# Fitting a helical minibinder to N-acetylglutamate synthase

The target is N-acetylglutamate synthase, or possibly one domain of it: MLQYDGKTFIPQSNSSNGEVSEGTIFQYRQDGNILTGTYQGGSIVSGVLVGTVKEDGTLHFRYHHVGKDGSMRSGSCHSTPKQLDNGKIQLLERWKWMDGDQSEGESVIVEQ

The starting design is a 63-residue minibinder: NSEESEENRLILELIIRLAKYFEEHVEDILEDFSDLSPEDLKRMVRHGREALRRIVRKQEAKL

The predicted pose of the binder on its target:
Amino acid sequence: MLQYDGKTFIPQSNSSNGEVSEGTIFQYRQDGNILTGTYQGGSIVSGVLVGTVKEDGTLHFRYHHVGKDGSMRSGSCHSTPKQLDNGKIQLLERWKWMDGDQSEGESVIVEQ
Amino acid sequence: NSEESEENRLILELIIRLAKYFEEHVEDILEDFSDLSPEDLKRMVRHGREALRRIVRKQEAKL
Repeated sequence: MLQYDGKTFIPQSNSSNGEVSEGTIFQYRQDGNILTGTYQGGSIVSGVLVGTVKEDGTLHFRYHHVGKDGSMRSGSCHSTPKQLDNGKIQLLERWKWMDGDQSEGESVIVEQ
Repeated sequence: NSEESEENRLILELIIRLAKYFEEHVEDILEDFSDLSPEDLKRMVRHGREALRRIVRKQEAKL
């Protein structure tokens, strides 16, 4: 239902214990129910995500990236869309690291 | 410059570590997407490879 193909997202609220920060740019692609994306900027050199788009527009994906400090992190995320008054999409992200301490958190990104 | 060289190295490391991560975690990943048909799983893999290919192509000119 919601179309994510070709859209760019940027962080709207401060990251808590995540590695996504000011300057990170997410570039999404979608083919039917399949979601992919790449991201970079801020502390992130490069990252990739792959997963699905559900009928109600929610997202479920795995993500992997390498940071400027040389660390590589992997996680999973469920994103819930909200359409803003200007027609752009805001995503509430509930993520979990799937390596190390497996901590969880939330973040918000918004369509640029 | 040395920043571009380090970024190239890190992206190559990402690709290598992703291959190892998938090899070690395939069942866990398939569990996450167990509601997908086999055909949709194949599509997901293909699109994931294409996303990685875009990252690699962007960096190959800097090696």

The site is mostly β-strand. It offers hydrophobic side chains such as V45, V48, V50 and M72, low-lying glycines at G47 and G51, and polar groups including D31, R62 and H64. The binder lays two helices across it, joined by a loop.

Every structure and binding outcome here comes from a model's predictions, not from measurement. Each mutant changes the binder and is compared with the parent, meaning the best design so far.

## Position 53, on the second helix

R53E reverses the charge of a residue that has no steady contact with the target. Computed binding goes up.

The glutamate makes no steady contact either. Elsewhere, binder Y21 gains packing on target M98 and binder H47 on target T36, while binder F33 leaves target H60. The mutated site's own contacts don't explain the gain. R53E is carried forward.

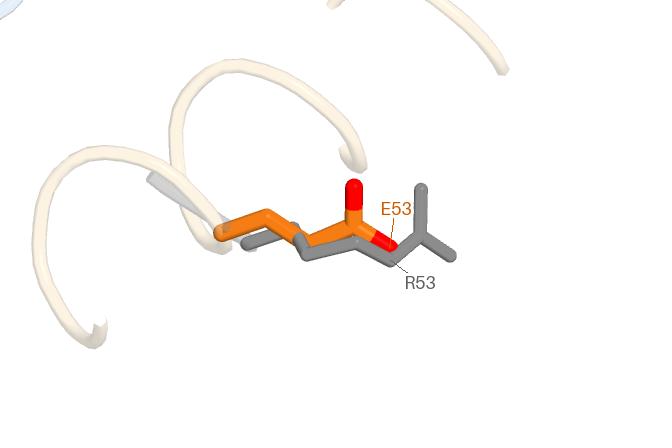
R53E, with no target residue close enough to draw; in the close-ups, old side chains are gray, new ones orange and target residues blue. These views use one predicted model apiece and draw its polar contacts as dashes; the text goes by what most predictions agree on, which may be fewer bonds.

## The first helix and the loop

The next mutant is Y21F/D35E. In the parent, Y21 hydrogen-bonds to the target's R62 and packs on its H64, S74 and M98, while D35, in the loop, forms a salt bridge with target K54. Predicted affinity decreases.

F21 keeps only H64 and S74, and E35 finds no steady partner. The salt bridge from binder D28 to target R62 also goes. Any of these lost polar links could contribute.

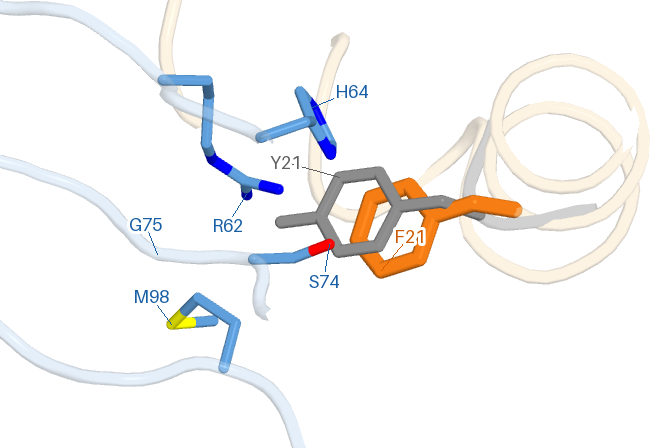
Y21F beside target R62, H64, S74 and M98.

Y21F alone removes just the hydroxyl that bonds to target R62. By the model, this mutant is far less likely to bind.

The ring still rests on target H64, S74 and M98, but the hydrogen bond is gone, as is binder D28's salt bridge. Packing alone seems insufficient here. The contacts don't show why the version with D35E suffers less.

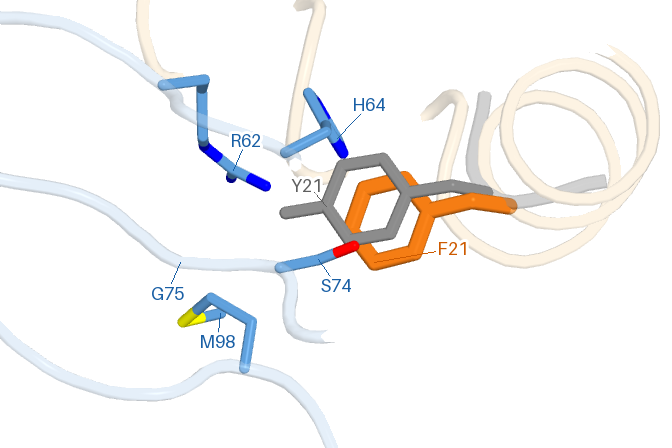
Y21F on its own, with target R62, H64, S74 and M98.

I29A/F33Y shrinks an isoleucine that only grazes target R62 and adds a hydroxyl to a ring lying on target G51, T52 and R62. The pair is computed to be strongly unfavorable.

A29 has no steady contact, and Y33 merely brushes target V50 and R62. The hydroxyl may fit poorly against the sheet, or the ring may need its bulkier neighbor, but the two effects can't be separated.

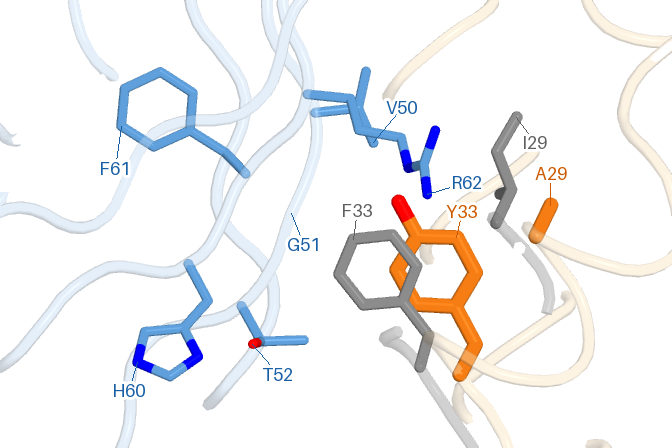
I29A/F33Y near target V50, G51, T52 and R62.

I16K/E31K puts lysines at two first-helix positions, neither in steady contact with the target. Predicted affinity increases sharply.

The lysines make no steady contacts themselves, but the binder shifts. Its E7 and I11 come off target V45, and its L10 off V66, while its L18 gains target S46, G47 and H65. The added positive charge or the removal of an outward-facing hydrophobic group may favor this seating, though neither mutation can be credited alone. Both join R53E in the new parent.

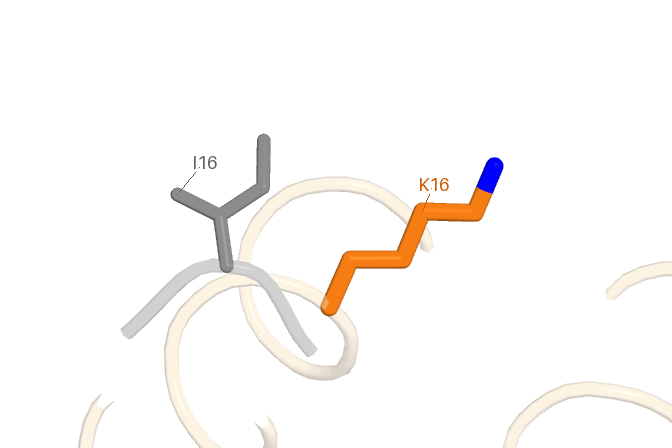
I16K, with the old binder laid onto the new pose and no target residue near enough to draw.

## The edge at target D31 and N33

L36K/R43M changes a loop leucine resting on target T52 and a well-connected second-helix arginine. R43 forms a salt bridge and a backbone hydrogen bond with target D31, bonds to N33 and packs on I34. Computed binding stays about level.

K36 still reaches T52, plausibly with its hydrocarbon stem, while M43 only skims D31 and I34. The arginine's network may be worth less than it looks, perhaps because water competes for those polar groups. The parent is kept.

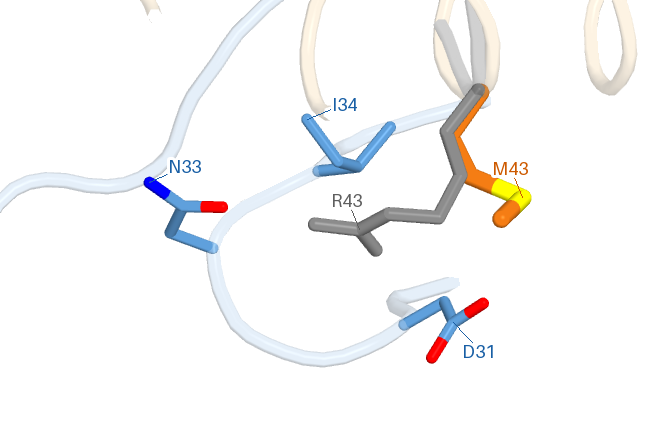
R43M beside target D31, N33 and I34.

## Around target H64

Y21F is now tested in the shifted pose, where the tyrosine packs on target H64, M72, R73 and S74 and hydrogen-bonds to S74 and D99. Computed binding goes down steeply.

F21 holds on to H64 alone. The hydroxyl has different partners in this pose, yet again appears to anchor the ring.

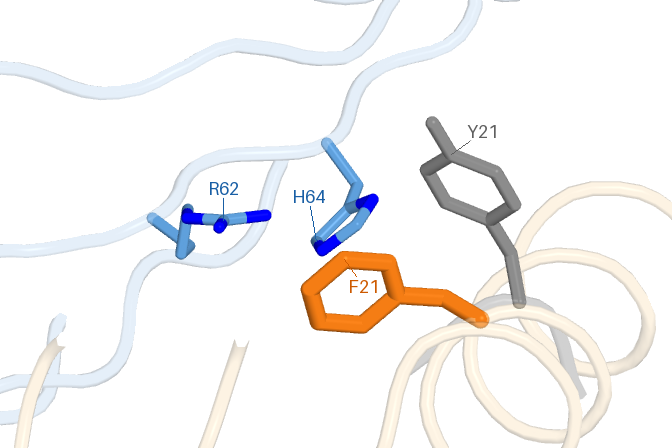
Y21F near target R62 and H64, with the old binder laid onto the new pose.

Y21H/H25R replaces that same tyrosine along with a histidine, one turn away, that packs on target H64. The model finds this mutant about as likely to bind as the parent.

H21 hydrogen-bonds to H64 and packs on it and on target M72, while R25 preserves the old histidine's contact. Binder D28 gains a salt bridge to target R62. A ring able to hydrogen-bond may be what position 21 needs, although R25 could be compensating. Neither mutation is kept.

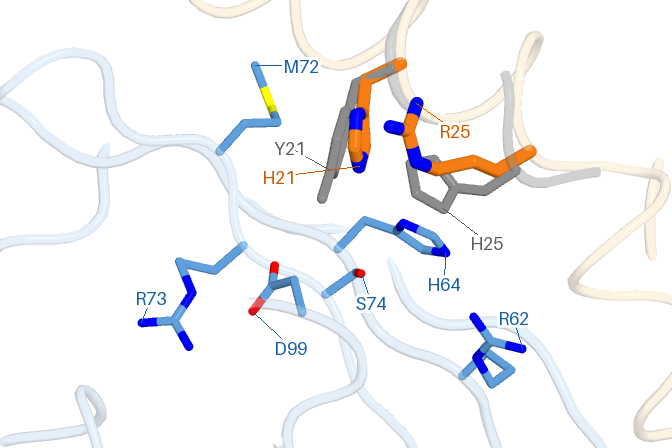
Y21H/H25R among target R62, H64, M72, S74 and D99.

I29Q/F33W alters two residues that lie along the sheet, I29 on target V50, R62 and H64, and F33 on target G51, T52, H60 and F61. Predicted affinity decreases.

W33 covers the same residues as the phenylalanine. Q29 adds a hydrogen bond to H64 but gives up V50, and binder Y21 loses its packing on target R73 and S74. The polar glutamine or the bulkier ring may disturb the fit nearby.

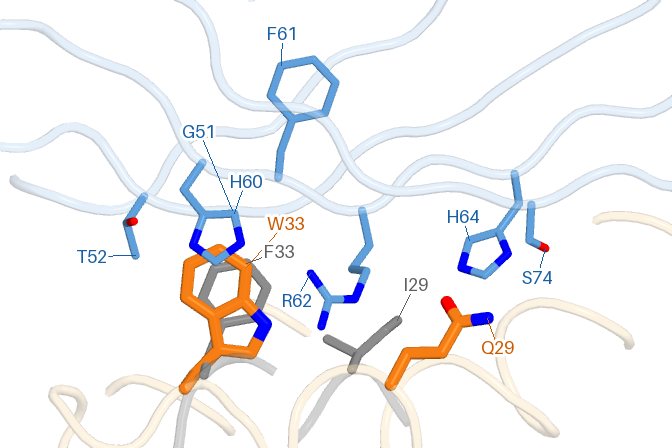
I29Q/F33W against target G51, T52, H60, F61, R62 and H64.

## Near target V45 and T38

I11F/I55L changes one residue on each helix. I11 is only just in reach of target V45, and I55 packs on target T38. Computed binding hardly moves.

F11 packs on target V45 and K68, and L55 stays on T38. This margin of the interface seems to accept different hydrophobic shapes without rewarding the extra contact, and the parent stands.

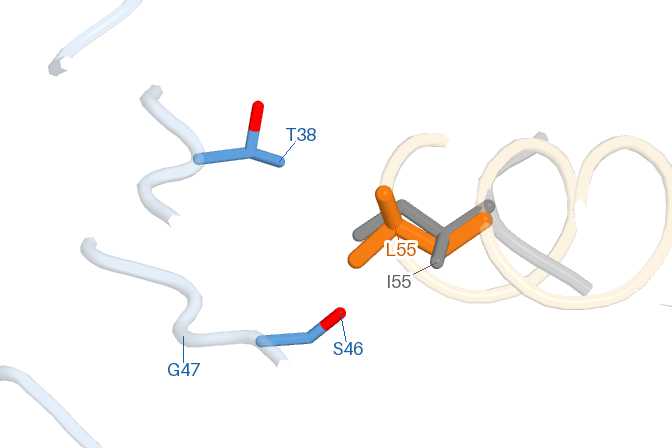
I55L beside target T38, S46 and G47.

## Along the first helix

R17F/D32R replaces an arginine lying on target M72 and an aspartate that forms a salt bridge with target R62. The combination is computed to be highly unfavorable.

The model can no longer place the binder with confidence, so there are no reliable new contacts to read. Repulsion between the new arginine and R62 is a reasonable suspect, but F17 may share the blame.

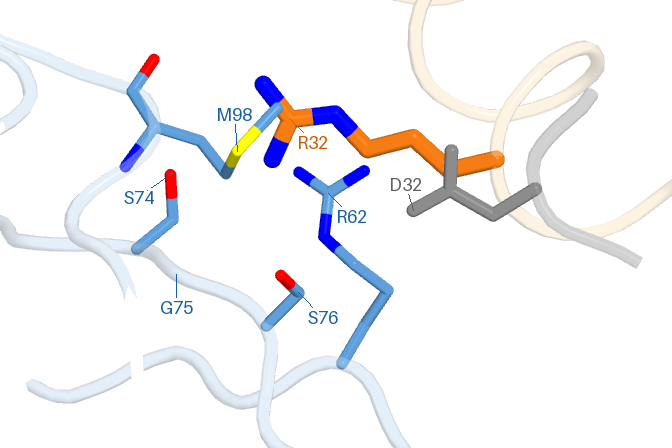
D32R near target R62, S74 and M98, with the mutant laid onto the parent's pose.

L14M/L18Y swaps two interface leucines. L14 sits on target V45 and V66, and L18 on target S46, G47, H64, H65 and V66. By the model, the mutant is much less likely to bind.

Both replacements retain those partners, and Y18 even adds hydrogen bonds to target H64 and the backbone of V48. However, binder F22 loses target V48 and V50, and binder Y21 loses its bond to S74. The larger tyrosine may crowd its neighbors out of place, though M14 isn't tested separately.

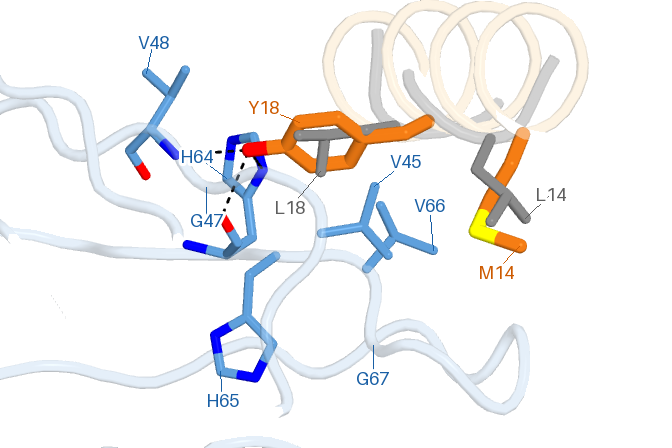
L14M/L18Y over target V45, G47, V48, H64, H65 and V66.

R17K exchanges the arginine on target M72 for another long, positive side chain. Predicted affinity is essentially unchanged.

Lysine packs on M72 too, suggesting that the contact needs only the hydrocarbon stem the two share. The parent keeps R17.

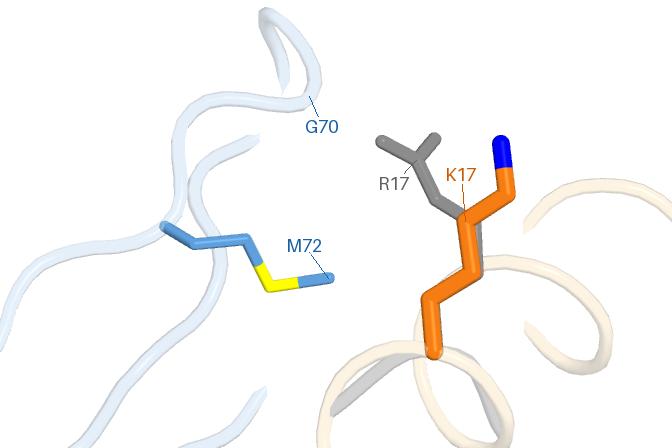
R17K next to target G70 and M72.

D32G removes the side chain that packs on target R62 and pairs with its charge. The mutation is computed to be roughly neutral.

G32 is left just brushing target H60, but binder D28 takes over the salt bridge and binder F33 gains packing on R62. That backup may be why the aspartate is dispensable. The mutation isn't adopted.

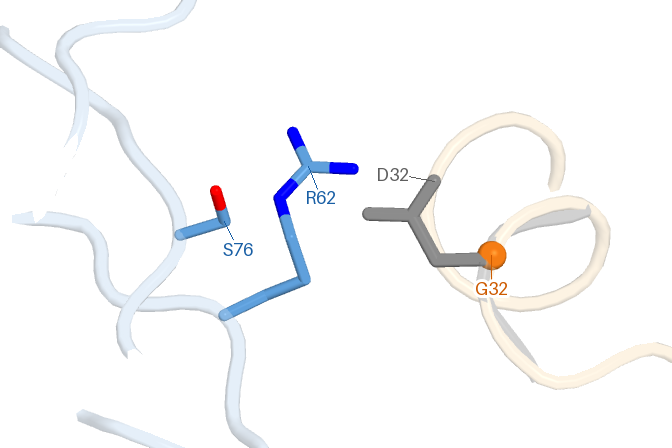
D32G near target R62 and S76.

F33S trades the ring on target G51, T52, H60 and F61 for a small polar group. Computed binding goes down.

Serine makes no steady contact, and binder D40 and R43 lose their hydrogen bonds to target N33. Glycine leaves room for a flat ring to lie close to a sheet, and serine is probably too short to fill that space.

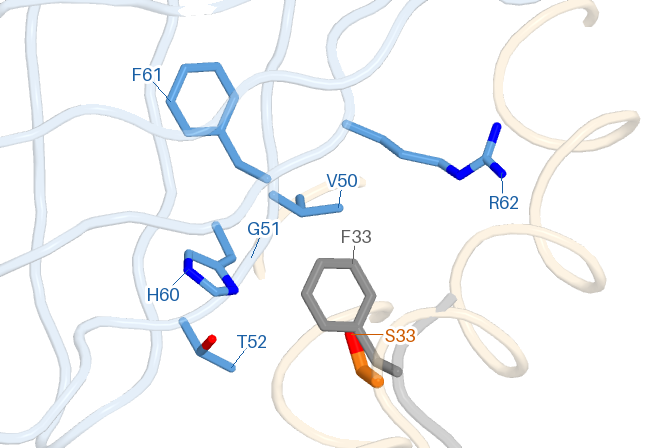
F33S facing target V50, G51, T52, H60 and F61.

## Neighboring rings at positions 21 and 22

Y21F/F22H takes the hydroxyl from the tyrosine bonded to target S74 and D99, and puts a polar ring in place of the phenylalanine on target V48 and V50. Predicted affinity drops a long way.

F21 packs on target H64 and S74 without hydrogen bonds, and H22 only grazes H64. The binder slides toward its earlier seating, with its E7 and I11 back on target V45 and its L18 off S46, G47 and H65. Given the earlier Y21F mutants, the missing hydroxyl is the likely cause.

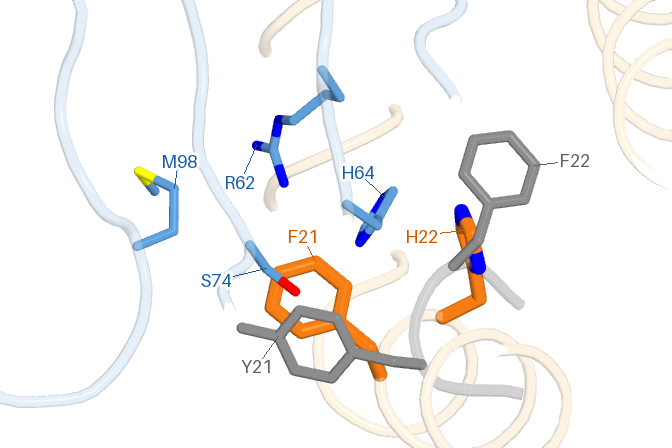
Y21F/F22H with target R62, H64, S74 and M98, the old binder laid onto the new pose.

F22H alone changes the ring on target V48 and V50 and leaves the tyrosine in place. Computed binding is about the same as the parent's.

H22 keeps V48 and gains a hydrogen bond to target H64, perhaps offsetting the loss of V50. Binder Y21 loses its bond to S74, so that particular bond seems expendable. The result points to Y21F as the main problem in the double mutant. F22H isn't kept.

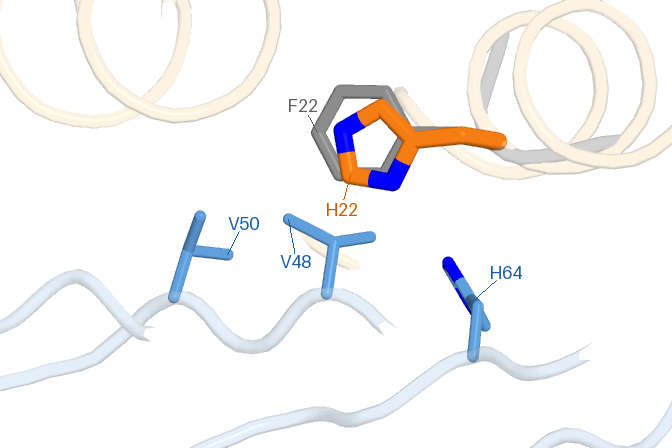
F22H among target V48, V50 and H64.

## What this target wants from a binder

The best design carries I16K/E31K/R53E. Its interface is confidently modelled, and it is predicted to bind far better than the starting design: NSEESEENRLILELIKRLAKYFEEHVEDILKDFSDLSPEDLKRMVRHGREALERIVRKQEAKL

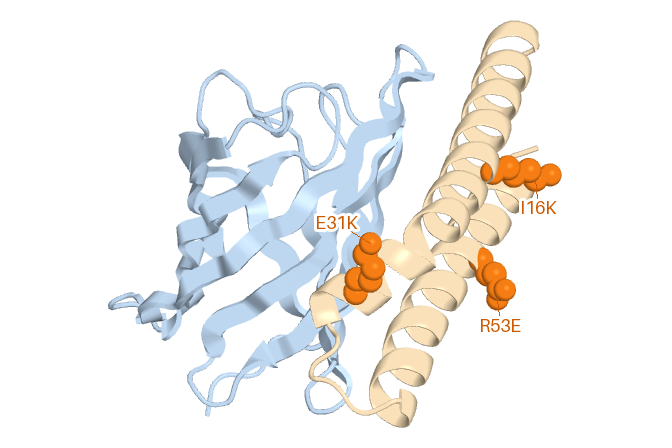
The final complex, with the target pale blue, the binder pale orange and the side chains that differ from the start as orange spheres.

The predictions favor a hydrogen-bonding ring at binder position 21, beside target H64. Tyrosine serves, as does histidine when paired with H25R, while phenylalanine loses in every mutant that carries it. They also favor a phenylalanine at 33 over target G51 and T52, and retaining I29 beside it and the leucines at 14 and 18, although those three were changed only in pairs.

Position 22 accepts phenylalanine or histidine, and 17 arginine or lysine. Binder D32 and R43 appear replaceable despite their salt bridges, and 11 and 55 tolerate other hydrophobic residues. The second helix's M44 and L52 supply further packing but are untested.

The model's results argue against a small polar residue at 33 and, less certainly, against extra bulk at 18 or a positive charge facing target R62. Added contacts are no guarantee of predicted affinity. Here the computed gains all come from positions with no steady target contact, so the binder's remaining surface deserves attention too.